The target was a GST C-terminal domain-containing protein from Ericales.

Target sequence: MSLFFMLSFSVTFLQNTVFAPVLRIQPNPHVAAEAEKILSSSLEKIETFWLKENEQFLLGNTQPSMADLSLVCEIMQLEVLDEEDRNRILGPHKKVQQWIEDTKLATRPHFEEIHRLLFEVKANLQEQRLLGANTETESGL

Starting nanobody, numbered sequentially rather than by an antibody scheme: QVQLQESGGGLVQPGGSLRLSCAASGTNIGANVMGWYRQAPGKERELVASIILYDMTYYAESVEGRFTISRDNVKNTLYLQMNSLKPEDTAMYYCRDFLKNSWGQGTQVTVSS

A model of the two together, with the target as the first chain:
């Protein structure tokens, strides 16, 4: 089976929404919106055509294959989004979320090992966002 | 405490090359947004290059195709390979950790005949 997930569109979306503000460079909102449309369409196709109601993994398998691993790792990049954007993109796709969890459990502990750096990036971004919020809140107290 | 130490600057002729290094401690450069800035005399500090998650990079238009940012996560060291150097590249070059908002002391690059 062959599934198309556009790695460049995930990267393009993250660059224009998460990292452009950090770097203080001009984001392109039209490019970001188009990349989001493609991401959302891909998630919908995975959910409706490849993870039907009673399938745990792609192709009806009981264990994850290379197709599952590749696509789940691609979607995991979205962990660096703030909660609002992540909930908007992934929130509607409950079966995709369960599929990610099932893949994590089936590949433990390797899933955590290969994503260690990603979660450290997420934590650093969250800390930076909280420092900005605390500065504004501290002024208002 | 984050510490960033640049090295590798010097005097070079136009068309020459230099490789800058930024040794980091107190931060994991692989889990951060890292970059190089430069400041020429009488000018504002400007972003030259940056590297983010999965080694995605950004370059200022003035250096694209000539400069390459990279990092070695084992040595916790950021690099800037500068090729085809021009007199307008003369500046103090600074390493920055964006998420920790930390700067190095800088290393001087001078491009002149």
């Amino acid at each position: 089976m062959s599934l198309f997930f556009m790695l460049s569109f995930s990267v393009t979306f993250l660059q224009n929404t998460v990292f452009a503000p950090v770097l203080r460079i001009q984001p392109n909102p039209h490019v970001a919106a188009e990349a989001e449309k493609i991401l959302s369409s891909s998630l919908e196709k995975i959910e409706t055509f490849w993870l039907k109601e009673n399938e745990q993994f792609l192709l009806g398998n009981t264990q994850p294959s290379m197709a599952d691993l590749s696509l789940v790792c691609e979607i995991m990049q979205l962990e660096v989004l703030d909660e609002e954007d992540r909930n908007r993109i992934l929130g509607p796709h409950k079966k995709v979320q369960q599929w990610i969890e099932d893949t994590k459990l089936a590949t433990r502990p390797h899933f955590e090992e290969i994503h260690r750096l990603l979660f450290e990036v997420k934590a650093n971004l969250q800390e930076q966002r909280l420092l900005g919020a605390n500065t504004e809140t501290e002024s208002g107290l | 405490q984050v510490q960033l130490q640049e090295s590798g600057g010097g005097l070079v002729q136009p068309g020459g090359s230099l490789r800058l290094s930024c040794a980091a401690s107190g931060t994991n450069i692989g889990a951060n947004v890292m970059g190089w800035y430069r400041q020429a005399p009488g000018k504002e500090r400007e972003l030259v290059a940056s590297i983010i998650l999965y080694d995605m990079t950004y370059y200022a238009e003035s250096v694209e195709g000539r400069f390459t940012i990279s990092r070695d996560n084992v040595k916790n060291t950021l690099y800037l390979q500068m090729n085809s150097l021009k007199p307008e590249d003369t500046a103090m070059y600074y390493c920055r950790d964006f998420l920790k908002n930390s700067w190095g002391q800088g290393t001087q690059v001078t491009v002149s005949s």

All structures and binding effects described here were computed, not measured.

## Step 1: Position 31

The Ala31→Arg variant was dropped, as it was predicted to bind far worse than the starting design. In CDR1, Ala31 had nestled against the target's Glu120 and Val121, with its backbone hydrogen-bonded to Asn124. Arginine might seem a natural partner for that glutamate, but the variant could not be placed reliably on the target. The likely explanation was that a site fitting a methyl group had no room for so long a side chain.

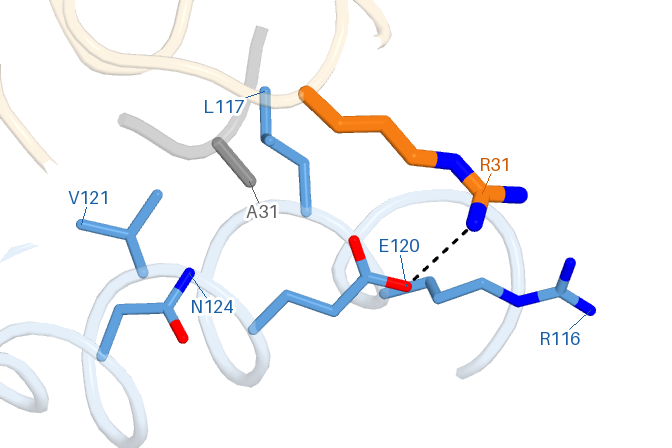
Ala31→Arg near target Glu120, Val121 and Asn124, with the old side chain gray, the new one orange and target residues blue. The close-ups each come from a single predicted structure, whose polar contacts are dashed; a bond that most other predictions lack is treated as absent in the text.

## Step 2: Positions 58, 99 and 100

Carrying Tyr58→His + Leu99→Phe + Lys100→Phe, the binder was essentially unchanged in predicted binding, so the starting sequence remained the working design. His58, in CDR2, lay against the target's Ile25 as tyrosine had. In CDR3, Phe99 kept contact with target Asn124 and Leu125, left Val22, and gained both packing and a backbone hydrogen bond with Gln128. Phe100 only grazed Asn124, giving up lysine's hydrogen bond to it and its salt bridge to Glu127. Gains at one position may have offset losses at the next.

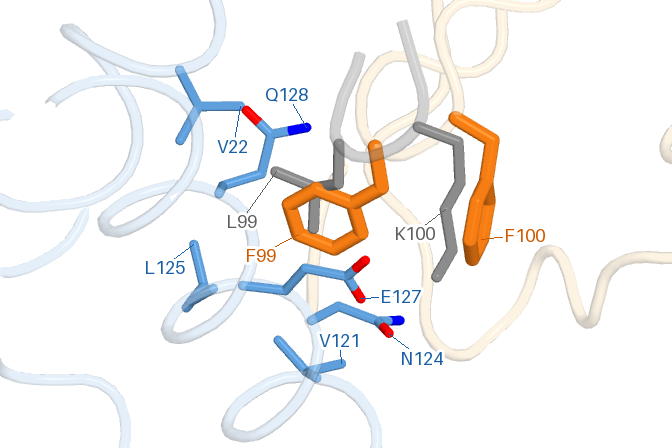
Leu99→Phe and Lys100→Phe beside target Val22, Asn124, Leu125, Glu127 and Gln128.

## Step 3: Position 100

For Lys100→Asn, the predicted binding outlook was negative, and the substitution was discarded. No dependable model of the complex emerged. Asparagine is short and neutral, so it could not replace lysine's salt bridge to the target's Glu127. Phenylalanine had lost that bridge too, but perhaps with compensation from its companion substitutions, which asparagine lacked.

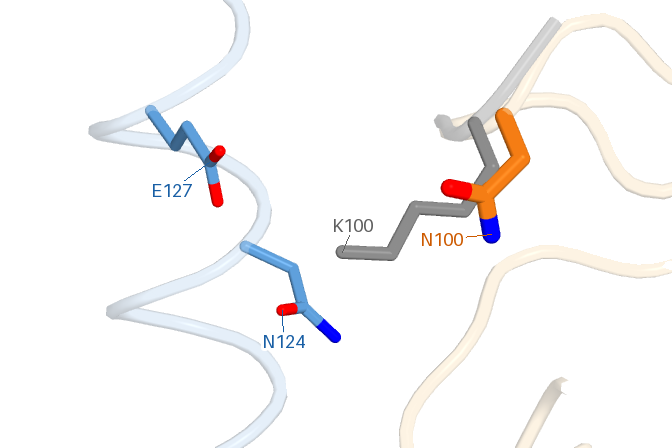
Lys100→Asn with target Asn124 and Glu127.

## Step 4: Positions 28, 54 and 99

Next came Asn28→Tyr + Tyr54→Leu + Leu99→Val, whose predicted binding was much weaker than that of the working design. Asn28 in CDR1 had hydrogen-bonded to the target's Glu120, Tyr54 in CDR2 had rested on Gln77, and Leu99 had spanned Val22, Asn124 and Leu125. The variant's position on the target was uncertain. A bulky ring at 28 or shorter reach at 54 and 99 could each have been responsible.

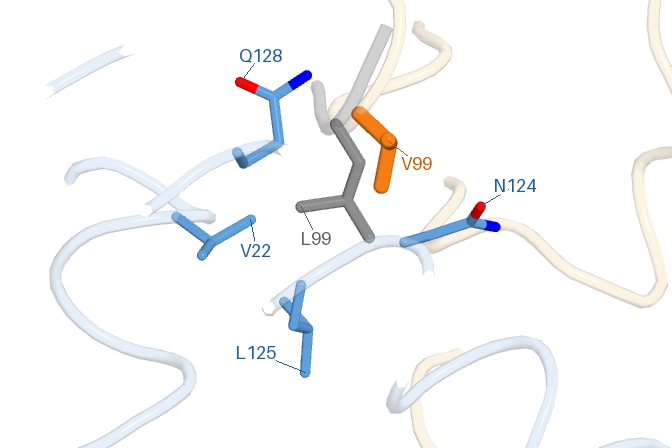
Leu99→Val among target Val22, Asn124, Leu125 and Gln128.

## Step 5: Positions 28, 99 and 100

The Asn28→Met + Leu99→Arg + Lys100→Pro variant was rejected, with far poorer predicted binding. It yielded no trustworthy complex, leaving only chemistry to reason from. Methionine removed the amide that had bonded to the target's Glu120, arginine brought charge toward the hydrophobic Val22 and Leu125, and proline removed the partner for Glu127 while constraining the CDR3 backbone. Their effects could not be separated.

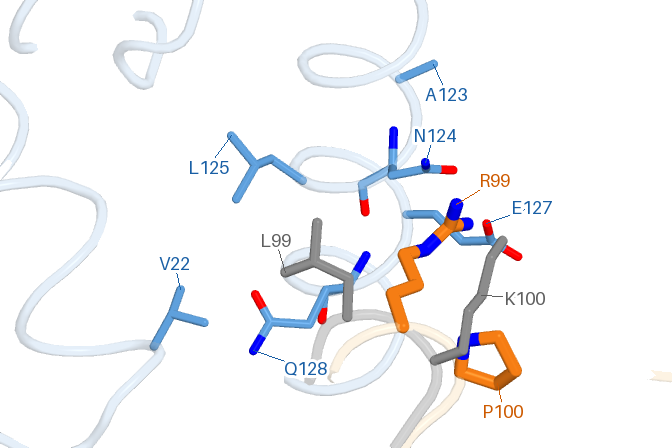
Leu99→Arg and Lys100→Pro, laid onto the earlier design's pose, near target Val22, Asn124, Leu125 and Glu127.

## Step 6: Positions 28, 33 and 56

With Asn28→Gln + Val33→Thr + Met56→Phe, the binder was severely impaired in predicted binding and was set aside. The modelling did not settle on a convincing arrangement. Val33, in CDR1, had sat on the target's Phe19, Val22 and Leu23, an oily patch where threonine's hydroxyl would probably be poorly satisfied. However, lengthening the amide beside target Glu120, or swapping the flexible CDR2 methionine on Val11 for a rigid ring, could also have contributed.

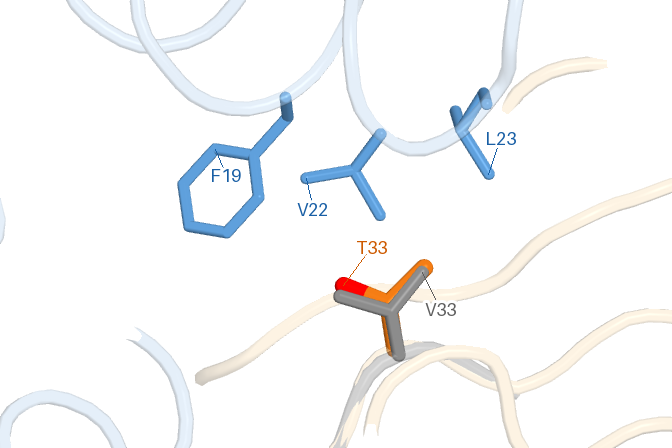
Val33→Thr, laid onto the earlier design's pose, facing target Phe19, Val22 and Leu23.

## Step 7: Positions 30, 31 and 54

The computed outlook for Gly30→Asn + Ala31→His + Tyr54→Ala was strongly negative, and the working design stood. Again the binding geometry was unresolved. Gly30 in CDR1 had only brushed the target's Leu117 and Val121, and alanine at 54 removed the ring that had met Gln77. Histidine crowding at 31 would fit the arginine result in step 1, although this combination could not establish it.

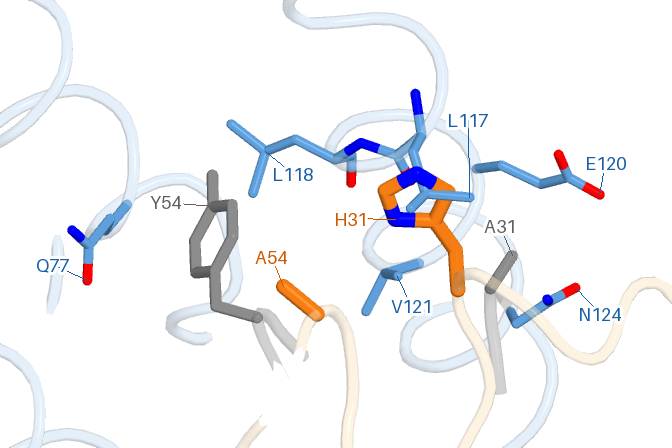
Ala31→His and Tyr54→Ala, laid onto the earlier design's pose, with target Gln77, Glu120, Val121 and Asn124.

## Step 8: Position 58

Tyr58→Met gave predicted binding on par with the working design and was not adopted. Methionine covered the target's Ile25, as tyrosine and histidine had, suggesting that this contact did not require a ring. The binder's Arg96 also came near the target's Arg24, a potentially repulsive pairing that brought no evident net penalty.

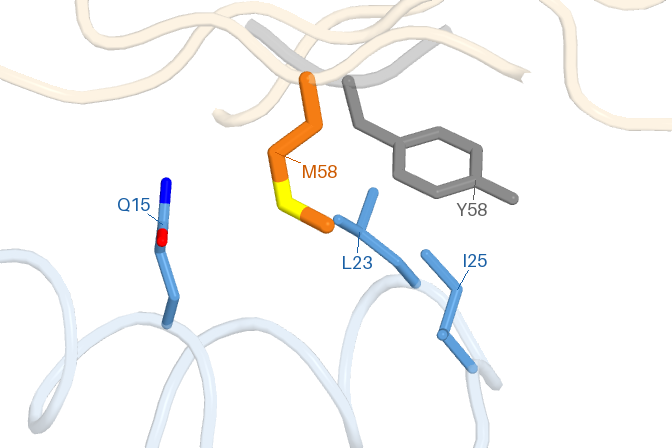
Tyr58→Met with target Gln15, Leu23 and Ile25.

## Step 9: Positions 31, 52 and 56

The Ala31→Met + Ile52→Tyr + Met56→Trp variant was dropped, being expected to bind far worse. All three side chains grew: at 31 against the target's Glu120 and Val121, at 52 in CDR2 against Phe19, and at 56 against Val11. No credible docking resulted. Overpacking was a plausible cause, though it could not be pinned on one position.

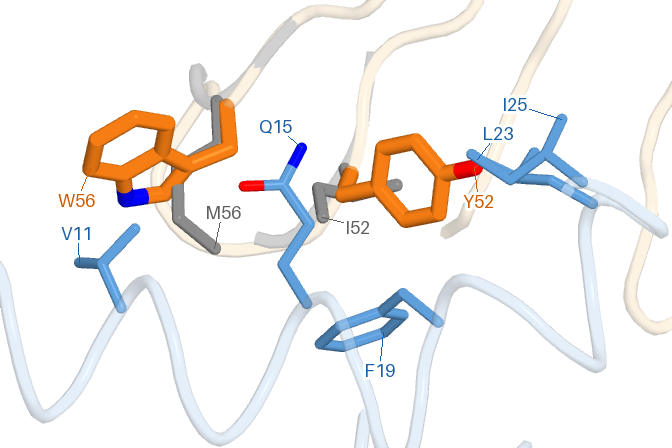
Met56→Trp and Ile52→Tyr, laid onto the earlier design's pose, near target Val11, Gln15 and Phe19.

## Step 10: Positions 52, 58 and 101

Carrying Ile52→Ala + Tyr58→Phe + Asn101→Asp, the binder improved in predicted binding and became the working design. Ala52 still touched the target's Phe19, Phe58 stayed on Ile25, and CDR3 position 101 made no persistent target contact before or after. The new feature was that the binder's Met56 now reached Phe19. Trimming residue 52 may have let CDR2 close around that ring, but no substitution was tested alone.

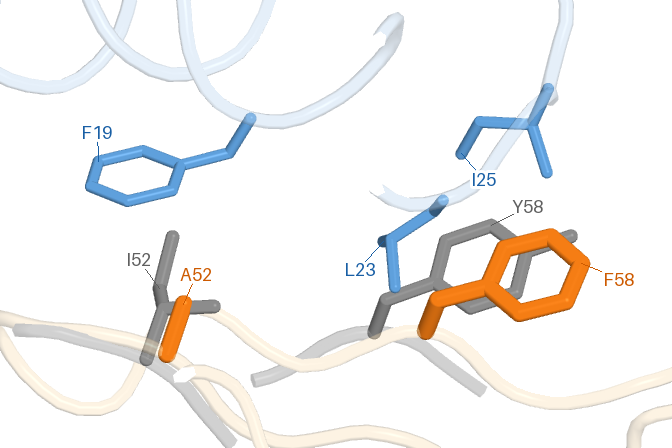
Tyr58→Phe and Ile52→Ala beside target Phe19, Leu23 and Ile25.

## Step 11: Position 30

For Gly30→Glu, the predicted outlook was positive, and the substitution was carried forward. Where glycine had hardly met the target's Leu117 and Val121, glutamate packed against Leu117. No salt bridge appeared, so the benefit probably came from the side chain's methylene groups covering the leucine, or from a less flexible CDR1.

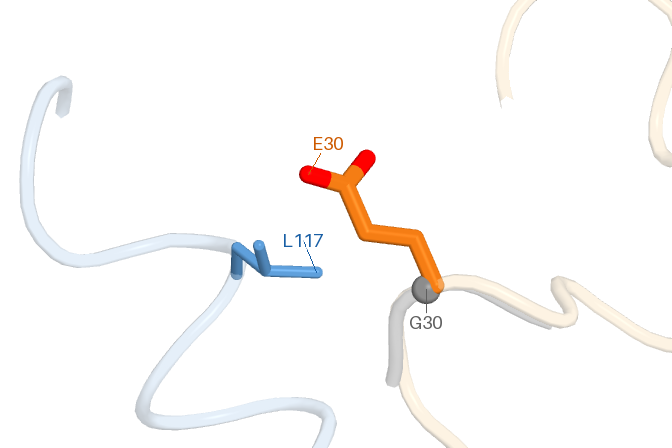
Gly30→Glu next to target Leu117.

## Step 12: Positions 28, 53 and 54

Asn28→Asp + Leu53→Phe + Tyr54→Phe was predicted to bind more strongly than the working design and replaced it. In CDR2, Leu53 had by then moved from the target's Phe19 to Val121, and phenylalanine extended that contact to Val80 and Leu125. Phe54 kept target Gln77 and added Leu14, Val80 and Leu118, consistent with a ring that buried more easily without its hydroxyl. The binder's Ser50 and Phe58 gained contact with Phe19, and its Thr57 backbone hydrogen-bonded to Gln15, while Met56 left Val11.

Asp28 still lay against the target's Glu120, but exchanged a hydrogen bond for a like-charge approach. The broader hydrophobic packing seemed the likelier source of the gain, and the aspartate may simply have been tolerated.

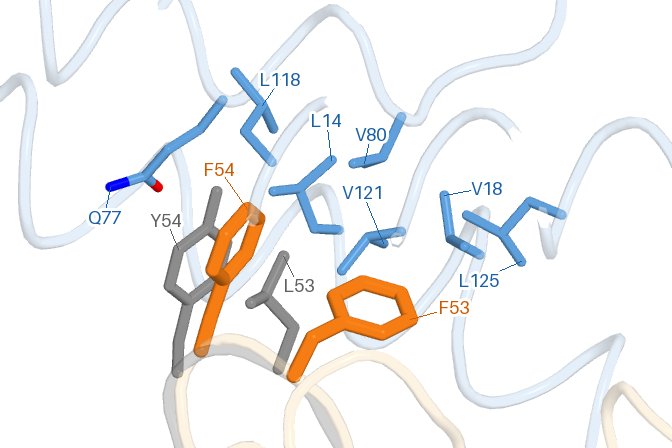
Leu53→Phe and Tyr54→Phe among target Leu14, Gln77, Val80, Leu118, Val121 and Leu125.

## Step 13: Position 52

The Ala52→Leu variant was discarded, as its predicted binding was far worse. Leucine still touched the target's Phe19, but its neighbours suffered: the binder's Ser50 lost Phe19, Phe53 lost Leu125 and Phe54 lost Leu14. Binder Arg96 also approached target Arg24. The larger side chain apparently propped CDR2 away from the surface. Isoleucine had been accommodated here originally, but that was before the loop made these additional contacts.

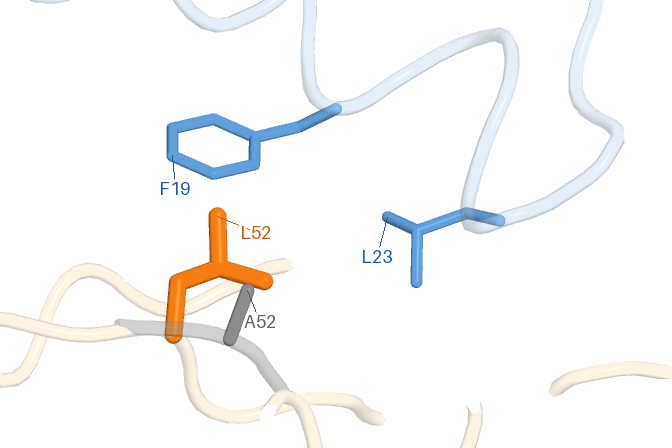
Ala52→Leu with target Phe19 and Leu23.

## Step 14: Positions 28, 52 and 58

With Asp28→Asn + Ala52→Pro + Phe58→Tyr, predicted binding was impaired, and the working design was retained. Asn28 recovered its hydrogen bond to the target's Glu120, and Pro52 remained on Phe19. Tyr58, however, touched only Ile25, whereas phenylalanine had also covered Phe19 and Leu23. The binder's framework Leu47 lost Leu23, Ser50 lost Phe19, and Thr57 lost its bond to Gln15. New contacts from Phe54 to target Phe19 and Met56 to Val11 did not make up the difference. Either proline's rigidity or the restored hydroxyl could have shifted CDR2.

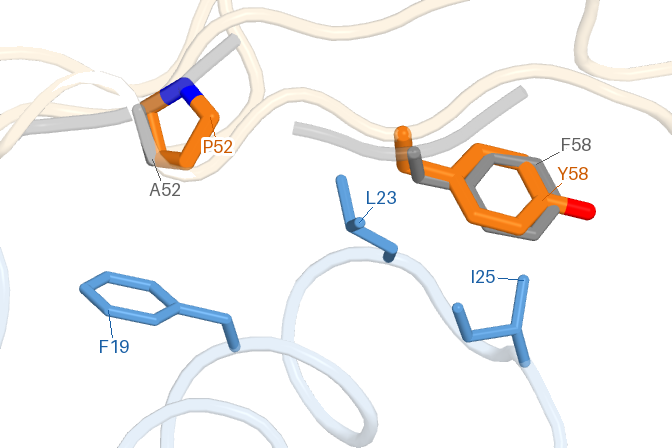
Phe58→Tyr and Ala52→Pro beside target Phe19, Leu23 and Ile25.

## Step 15: Position 57

The computed outlook for Thr57→Tyr was neutral, so threonine stayed. Both residues hydrogen-bonded to the target's Gln15 through the CDR2 backbone, and the ring added no contact. That probably explained why so different a side chain mattered so little.

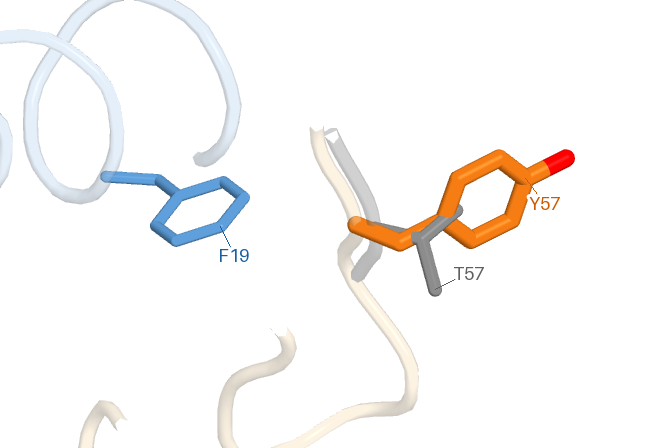
Thr57→Tyr near target Phe19.

## What the predictions favored

The best design was that of step 12, carrying Asn28→Asp + Gly30→Glu + Ile52→Ala + Leu53→Phe + Tyr54→Phe + Tyr58→Phe + Asn101→Asp. It had a confidently modelled interface and was predicted to bind far better than the starting nanobody.

Final sequence: QVQLQESGGGLVQPGGSLRLSCAASGTDIEANVMGWYRQAPGKERELVASIAFFDMTFYAESVEGRFTISRDNVKNTLYLQMNSLKPEDTAMYYCRDFLKDSWGQGTQVTVSS

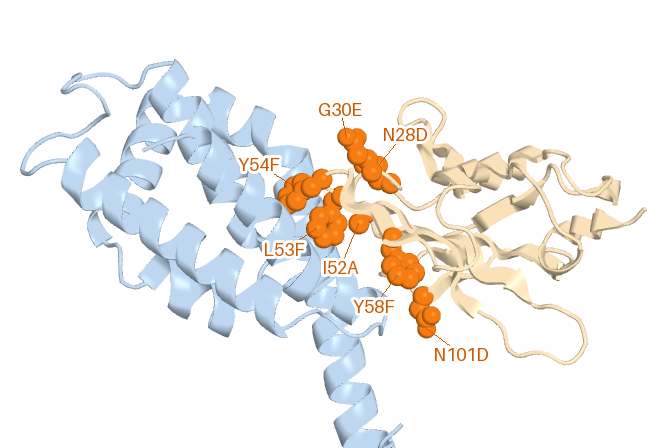
The final complex, with the target pale blue, the binder pale orange and side chains that differ from the start as orange spheres.

The predictions favored close, largely hydrophobic coverage of the target's helices. Its Phe19, Val22, Leu23 and loop residue Ile25 formed one patch, covered by the binder's Val33, Leu47, Ser50, Ala52, Met56, Phe58 and Phe98. Phenylalanines at binder positions 53 and 54 suited a second patch, made of Leu14, Val80, Leu118, Val121 and Leu125, while Leu99 spanned Val22 and Leu125.

Around this core, the models favored glutamate at binder position 30 against Leu117, and lysine at 100 to engage Asn124 and Glu127. Binder positions 31 and 57 made backbone hydrogen bonds to Asn124 and Gln15. Position 57 accepted a much larger side chain, whereas every variant that enlarged Ala31 fared badly.

The clearest things to avoid were bulk at 31, bulk at 52 once CDR2 was closely packed, and losing the Lys100 salt bridge without compensation. Polar replacements at 33 and 99 also looked unfavorable, though they were only tried alongside other substitutions.